Trial-by-trial notes on a nanobody modelled against a bacterial zinc-binding protein

Target, Zinc-binding protein: MSEKKSCCCSAAPKLLFACSGGADVGALADQVARKLTADGVAKMFCLAGIGGRVSGILKTTEAASKIVAIDGCPLNCARKSLEEAGFTDFGHVQLADLGFKKGESPVTEERVMTAAMAVAPHFANLS

Starting nanobody, numbered sequentially along its chain: QVQLQESGGGLVQPGGSLRLSCAASGTNFNIYLMGWYRQAPGKERELVASIYSNGYAVYAESVEGRFTISRDNVKNTLYLQMNSLKPEDTAMYYCRDLIRDSWGQGTQVTVSS

This is the structural model for those sequences.
């Protein structure tokens, strides 16, 4: 078994924050973040810790190499939470912009995959 | 972990064709964005073409119309069909998972005049 090491010391994490709101699109955002974590694309991190200013969560987020926020509805709770905590350099995906409508988008494997396909490229390295 | 293995390189005359393959293996996972890069002697590595899991493809201007990237999701294999080859296409060609930043070992393409 071979282990892959980053040449730049321990790898800075790639982080996802999902609004995880109560509506179907919030559940969809949550499930997309969990799928991308399981797929090894990024690590879903704790948005509540951002809102609560939990020091370990903030420090890890400050050290992240890439941050993406996923919001299910136009209130943009994940984006807003990160901004209020002082983070300004992150990608943002709003599920409504992908055509998912609150109340009409129950979580399915197909919807999760469709949204994951839109979110994952935010983590691409083109160089 | 994703392991990438290229094949199909070789020597071809100008105007000829080659088809490169890249077999992806490892744990069960989704590959969201794959691409082909090339590096000619003394030059920087450059993106040739990339393809999303849904089949949407993007090409460098220098190869558009001559090269076609495709993928077979059942075999987890990425392809690059190279037609109308020119001496300037001579390079080592690399397969890359652009999300996980994984590279293959490369396959040499030589177009001799």
């Amino acid at each position: 078994m071979s282990e892959k090491k980053s040449c730049c010391c321990s790898a800075a994490p790639k982080l996802l924050f999902a609004c995880s709101g109560g509506a179907d699109v919030g559940a969809l955002a949550d499930q997309v973040a969990r799928k991308l974590t399981a797929d090894g694309v990024a690590k879903m991190f704790c948005l509540a810790g951002i809102g609560g200013r939990v020091s370990g969560i903030l420090k890890t987020t400050e050290a992240a190499s890439k941050i993406v926020a996923i919001d299910g509805c136009p209130l943009n709770c994940a984006r807003k939470s990160l901004e209020e905590a002082g983070f300004t350099d992150f990608g943002h995906v709003q599920l409504a912009d992908l055509g998912f409508k609150k109340g009409e988008s129950p979580v399915t494997e197909e919807r999760v995959m469709t949204a994951a396909m839109a979110v994952a490229p935010h983590f691409a390295n083109l160089s | 972990q994703v392991q990438l293995q290229e094949s199909g390189g070789g020597l071809v005359q100008p105007g000829g064709s080659l088809r490169l393959s890249c077999a992806a293996s490892g744990t069960n996972f989704n590959i969201y964005l794959m691409g082909w890069y090339r590096q000619a002697p003394g030059k920087e590595r450059e993106l040739v073409a990339s393809i999303y899991s849904n089949g949407y493809a993007v090409y460098a201007e220098s190869v558009e119309g001559r090269f076609t990237i495709s993928r077979d999701n059942v075999k987890n294999t990425l392809y690059l069909q190279m037609n109308s080859l020119k001496p300037e296409d001579t390079a080592m060609y690399y397969c890359r998972d652009l999300i996980r930043d994984s590279w293959g070992q490369g396959t040499q393409v030589t177009v001799s005049s």

Every structure and every outcome described here is computed, not measured in a laboratory.

1. Trial 1 makes two mutations in the starting design, N28D in CDR1 and S53K in CDR2. The double mutant is much less likely to bind, by the model. In the incumbent, N28 has no lasting contact with the target, while S53 lies at the edge of the interface and grazes target residues M113 and M117. With both changes present, the model no longer settles on a reliable placement of the nanobody, so no new contacts can be read. Lysine is longer than serine and carries a charge, which may suit the neighborhood of two methionines poorly, but this trial cannot separate the two mutations. The incumbent stays.

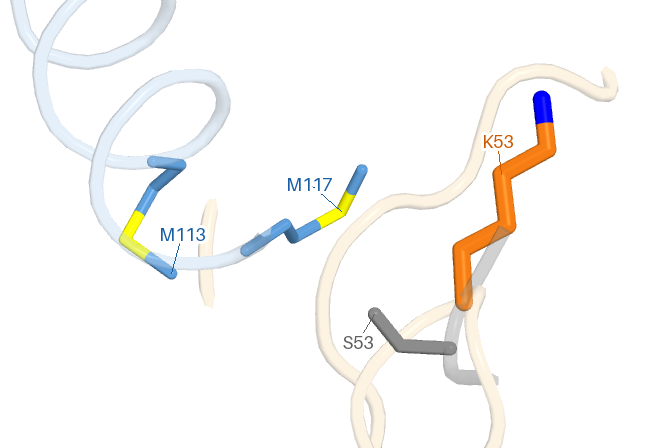
Close-up of S53K, with the old side chain in gray, the new one in orange and target residues M113 and M117 in blue. Only one of the repeated predictions is pictured each time, with dashes for its possible hydrogen bonds; some don't hold up in repeat predictions, and the text doesn't count them.

2. Trial 2 tests Y52I, in CDR2. Predicted affinity is far lower, and the incumbent is kept. Y52 rests against target residue P121 in the starting design; with isoleucine, the model finds no dependable arrangement of the complex. Isoleucine is also hydrophobic, so greasiness alone does not seem to be enough here. A plausible inference is that the broad aromatic ring of tyrosine suits the proline better than a smaller branched chain does.

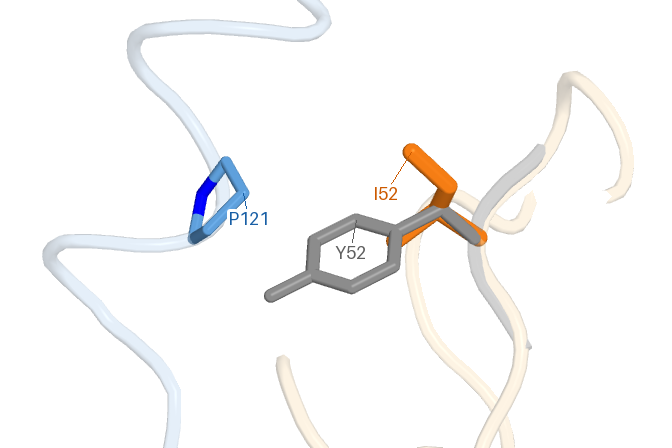
Close-up of Y52I, laid onto the earlier design's pose, with target residue P121.

3. Trial 3 tests L98F, in CDR3. The mutation is computed to be strongly unfavorable, so the starting design remains the incumbent. L98 meets the target through its backbone, which hydrogen-bonds with the backbone of target residue N125; its side chain has no listed contact. After the change to phenylalanine, that pairing cannot be confirmed, because the pose is no longer reliable. The contacts do not explain why a side-chain change should cost so much. The extra bulk of phenylalanine may disturb the loop, but that is only a guess.

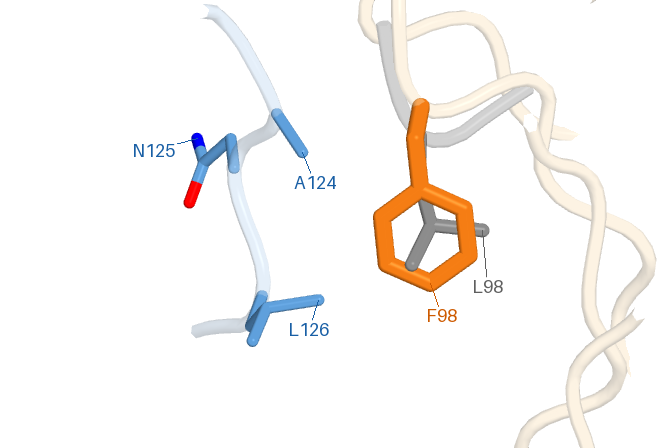
Close-up of L98F, laid onto the earlier design's pose, with target residues A124, N125 and L126.

4. Trial 4 tests D101E, at the end of CDR3. By the model, the mutant is much less likely to bind, and it is set aside. D101 forms a hydrogen bond to target residue N125 in the incumbent. Glutamate keeps the negative charge but is longer, and the model offers no trustworthy pose in which to look for a replacement bond. Since charge is conserved, the inference is that side-chain length matters at this position in the starting design.

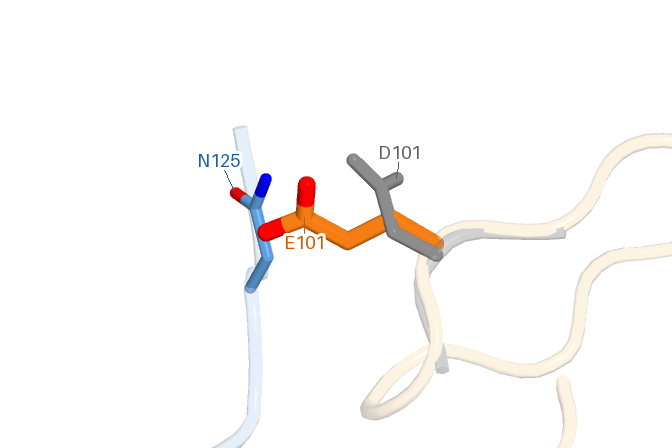
Close-up of D101E, laid onto the earlier design's pose, with target residue N125.

5. Trial 5 tests R96N, in CDR3. The modelled interface deteriorates severely, and the incumbent is unchanged. R96 reaches the loop of the target that runs from N125 to S127: its side chain hydrogen-bonds to the backbone of N125 and S127, and it also lies against N125. Asparagine leaves the complex without a credible placement. It is polar, as arginine is, but much shorter and uncharged, so it probably cannot span the same distance.

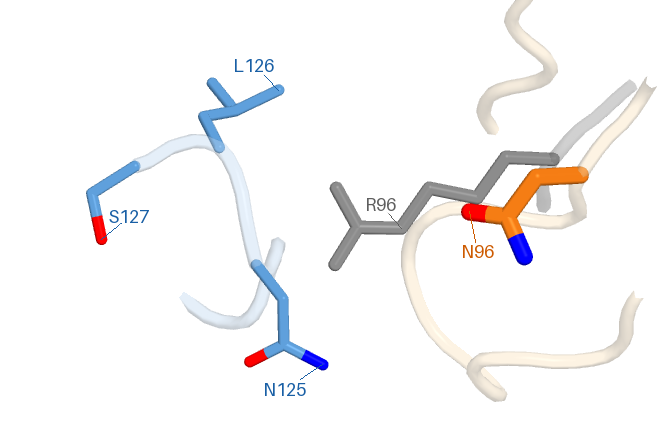
Close-up of R96N, with target residues N125, L126 and S127.

6. Trial 6 takes N28D, in CDR1, on its own. Predicted affinity is essentially unchanged, and the incumbent is retained. Neither the old asparagine nor the new aspartate holds a steady contact with the target, which fits the neutral result. The trial also sheds light on trial 1: since N28D alone is tolerated, the damage there more likely comes from S53K, or from the two mutations acting together.

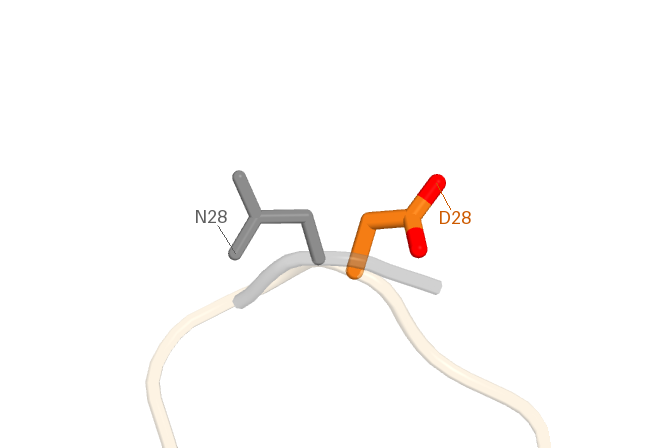
Close-up of N28D, where no target residue is close enough to be drawn.

7. Trial 7 returns to CDR2 with Y52E. The mutant is much less likely to bind, by the model, and does not replace the incumbent. Tyrosine's contact with target residue P121 is again the one at stake, and again the model has no firm pose once it is replaced. Glutamate brings a negative charge and no ring to a nonpolar proline, a poor match in general terms. Together with Y52I, this result suggests that neither a hydrophobic chain nor an acidic one can stand in for the aromatic side chain.

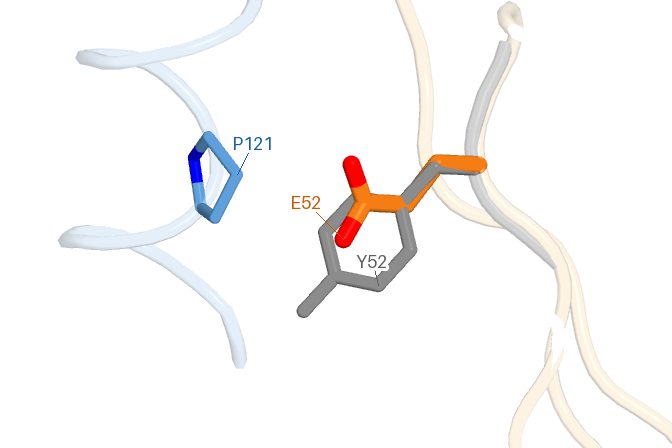
Close-up of Y52E, laid onto the earlier design's pose, with target residue P121.

8. Trial 8 combines S53K and N54S, neighbors in CDR2. The pair is computed to be highly unfavorable, leaving the starting design as the incumbent. Both original residues sit at the margin of the interface: S53 lightly touches target residues M113 and M117, and N54 lightly touches M117. No reliable pose survives the double change. S53K now appears in two failed pairs with different partners, which makes a long, charged side chain at position 53 the likelier problem, although N54S has not been tested alone.

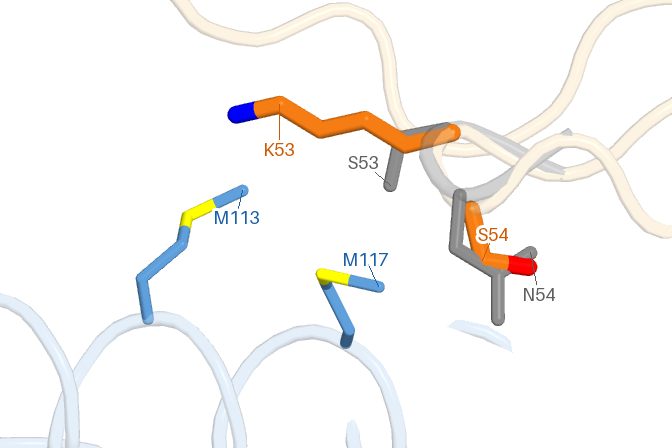
Close-up of S53K and N54S, laid onto the earlier design's pose, with target residues M113 and M117.

9. Trial 9 combines F29A in CDR1 with S53G in CDR2. The modelled interface improves greatly, and the double mutant becomes the incumbent. The direct contacts hardly account for this. Residue 29 has no steady contact with the target as either phenylalanine or alanine, and at position 53 the light touch on target residues M113 and M117 shrinks to a touch on M117 alone. Both mutations remove side-chain bulk, which might let the loops settle better, but the contacts do not show this. Nor can the gain be assigned to either mutation, since neither is tried separately.

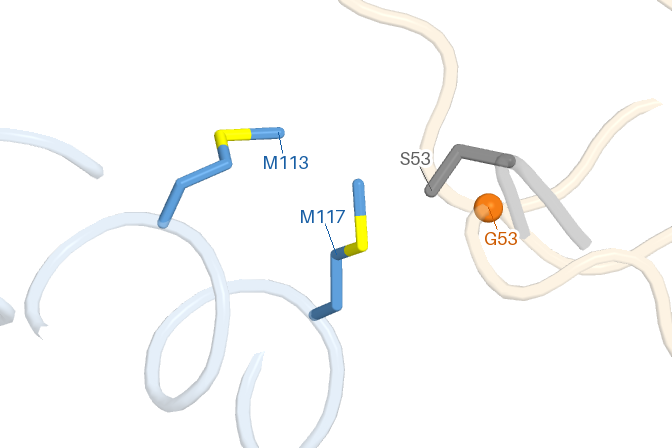
Close-up of S53G, with target residues M113 and M117.

10. Trial 10 adds V58E, at the end of CDR2, to the new incumbent. Predicted affinity is higher by a clear margin, and V58E is carried forward. Residue 58 itself has no steady contact with the target before or after the change. Elsewhere, the side chain of Y37 gains a hydrogen bond to the backbone of target residue L126, I99 now meets A120, and R100 meets V41. In exchange, N30 loses its hydrogen bond to D39, and both N30 and Y32 lose contact with M113. These shifts accompany the improvement without clearly explaining it; an indirect effect of replacing a hydrophobic residue with a charged one is possible.

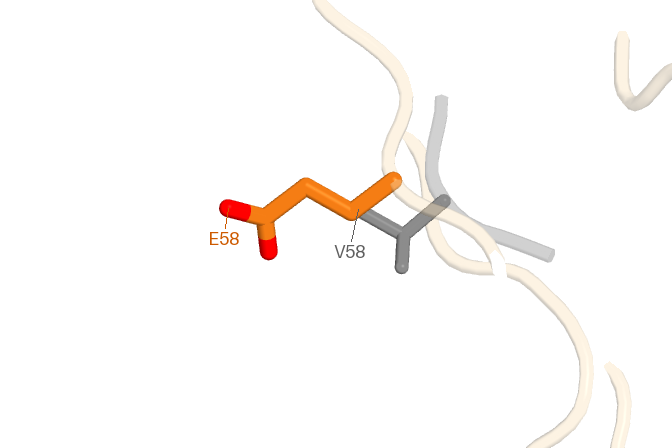
Close-up of V58E, where no target residue is close enough to be drawn.

11. Trial 11 makes two mutations in CDR3, R96Y and I99Y. The double mutant is much less likely to bind, by the model, and the incumbent stands. In that design, R96 hydrogen-bonds through its side chain to the backbone of target residue N125 and lies against the same residue. I99 fills a largely hydrophobic patch made of V41, A120, P121, F123 and A124. With two tyrosines, no dependable pose remains. Tyrosine lacks arginine's charge, and it is bulkier and more polar than isoleucine, so either change could be harmful; the trial does not say which one is.

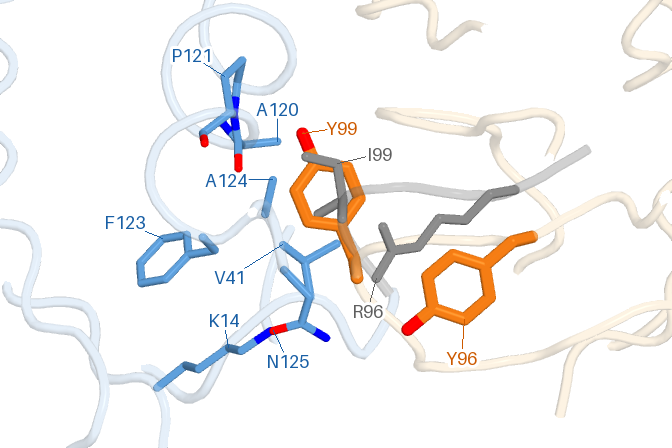
Close-up of I99Y and R96Y, with target residues K14, V41, A120, P121, F123, A124 and N125.

12. Trial 12 tests Y32N, in CDR1. The modelled interface deteriorates sharply, and the mutation is not kept. Y32 has the widest set of contacts in the incumbent: it lies against target residues L36, D39, V41, A116, M117 and A120, and it hydrogen-bonds to D39. Once asparagine takes its place, the model cannot place the nanobody with any assurance. Asparagine is polar but small and has no ring, so it would be expected to give up most of the nonpolar contact even if it could still hydrogen-bond.

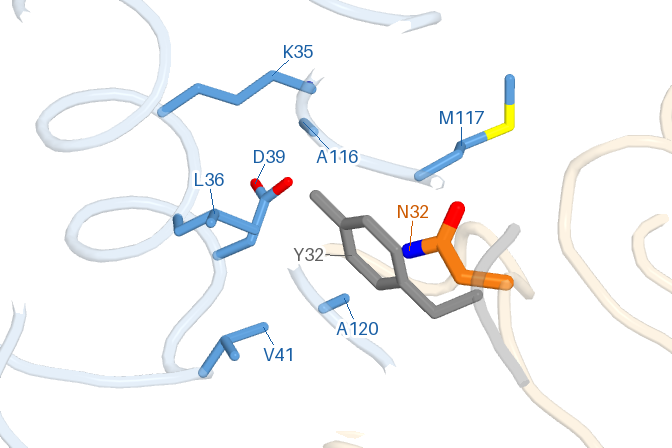
Close-up of Y32N, laid onto the earlier design's pose, with target residues K35, L36, D39, V41, A116, M117 and A120.

13. Trial 13 tests R100W, in CDR3. Predicted affinity is far lower, and the incumbent holds its place. Here the new contacts can be read. R100 hydrogen-bonds through its side chain to the backbone of target residue D39 and lies against G40 and V41. W100 still lies against D39 and G40, but the hydrogen bond and the contact with V41 are gone. N28 also loses its hydrogen bond to D39 and its packing there, and Y37 loses its hydrogen bond to the backbone of L126, while D101 gains only a contact with N125. Tryptophan offers a large surface but no positive charge, which seems a poor exchange beside the acidic D39.

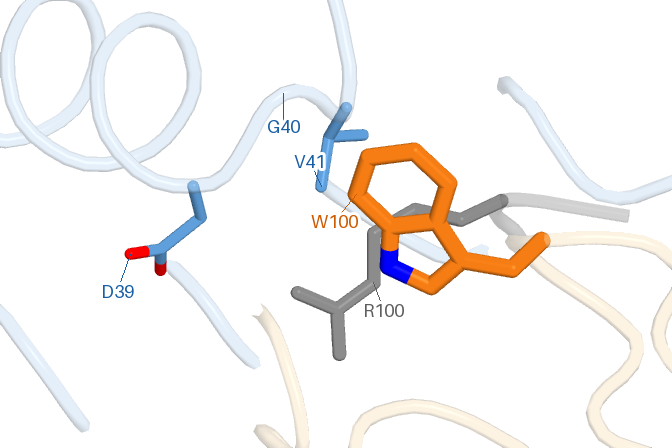
Close-up of R100W, with target residues D39, G40 and V41.

14. Trial 14 tests Y52T, in CDR2. The mutation is computed to be unfavorable, by a plain margin, and is dropped. Threonine has no steady contact with the target, so the packing of Y52 on target residue P121 disappears. Other contacts rearrange: N28 exchanges its hydrogen bond to D39 for one to the backbone of A38, N30 gains a hydrogen bond to D39, and D101 meets N125, while Y37 loses its bond to the backbone of L126 and R96 its packing on N125. The likely reason is that threonine is too small, and lacks the ring, to cover the proline. This agrees with the isoleucine and glutamate results at the same position.

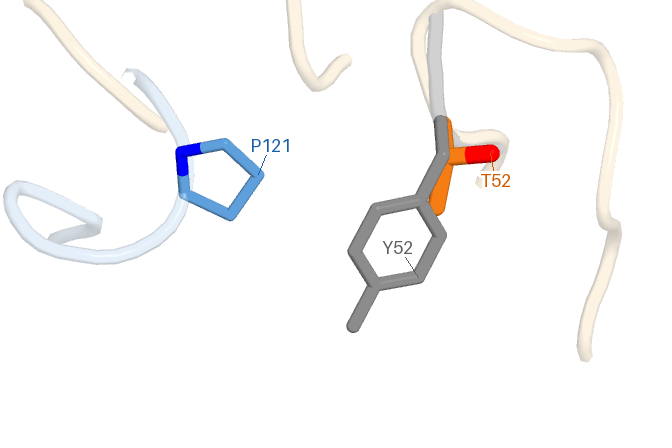
Close-up of Y52T, with target residue P121.

15. Trial 15 combines R96K and L98P, both in CDR3. The pair comes out level with the incumbent in predicted affinity, so the incumbent remains. K96 keeps the side-chain hydrogen bond to the backbone of target residue N125 and adds one to that of S127, though it no longer packs on N125. P98 preserves the backbone pairing with N125 and gains contact with L126. Around them, N30 gains a hydrogen bond to D39, the backbone of I99 gains one to K14, and Y37 packs on L126; N28 loses its bond to D39, I99 its contact with P121, and R100 its contact with G40. Lysine is long and positively charged like arginine, which probably explains why the bond at position 96 persists. Because the mutations are paired, an opposing effect of one on the other cannot be excluded.

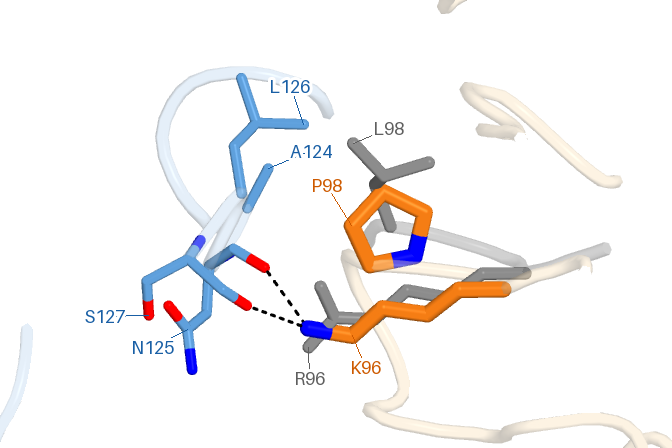
Close-up of L98P and R96K, with target residues A124, N125, L126 and S127.

16. Trial 16 combines Y32R in CDR1 with R100F in CDR3. By the model, this double mutant is much less likely to bind, and the incumbent is unchanged. The pair removes Y32, with its broad nonpolar contacts and its hydrogen bond to target residue D39, and R100, with its hydrogen bond to the backbone of D39 and its contacts with G40 and V41. No reliable pose is left. Arginine puts a charge where an aromatic ring met mostly nonpolar residues, and phenylalanine cannot hydrogen-bond through its side chain. Either loss could matter, and the trial does not separate them.

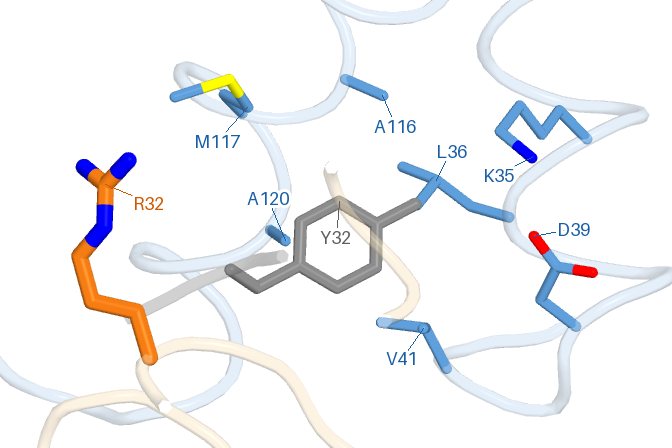
Close-up of Y32R, with target residues K35, L36, D39, V41, A116, M117 and A120.

The best design after the last trial carries F29A, S53G and V58E, and its predicted affinity is far higher than that of the starting nanobody.

Final nanobody: QVQLQESGGGLVQPGGSLRLSCAASGTNANIYLMGWYRQAPGKERELVASIYGNGYAEYAESVEGRFTISRDNVKNTLYLQMNSLKPEDTAMYYCRDLIRDSWGQGTQVTVSS

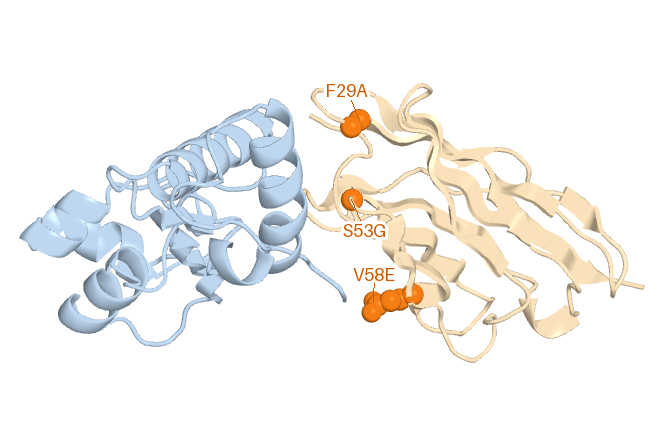
The whole final complex, with the target in pale blue, the binder in pale orange and the side chains that differ from the start shown as orange spheres.

What this target wants from a binder, as far as the predictions go, is an aromatic anchor on its nonpolar helical surface, flanked by side chains that can hydrogen-bond to its loops. Position 32 carries the broadest contact. The predictions favor tyrosine there, which covers L36, V41, A116, M117 and A120 while bonding to D39; asparagine fails alone, and arginine fails in a pair. Position 52 also favors tyrosine, against P121, since isoleucine, glutamate and threonine all lower predicted affinity.

In CDR3, position 96 calls for a long, positively charged side chain that can reach the backbone of N125. Arginine does this, lysine appears able to, and asparagine is too short. Position 100 favors arginine beside D39 and G40; tryptophan is unfavorable there, and phenylalanine is unproven because it was tried only with Y32R. I99 fits the nonpolar patch from V41 to A124, but its importance rests on contacts and one double mutant. At position 98 the backbone pairing with N125 is the visible contribution; phenylalanine is unfavorable, while proline is tolerated alongside R96K. D101 should not be lengthened to glutamate in the starting design, though its bond to N125 is not part of the final interface.

Near M113 and M117, a small residue at position 53 looks safer than lysine, although every test there was paired with another mutation. The gain from F29A and S53G belongs to the pair, and V58E helps without touching the target, so residues outside the direct contacts also deserve attention. What the predictions advise against is trading the tyrosines for smaller or charged side chains, or the CDR3 arginines for side chains that cannot keep their hydrogen bonds.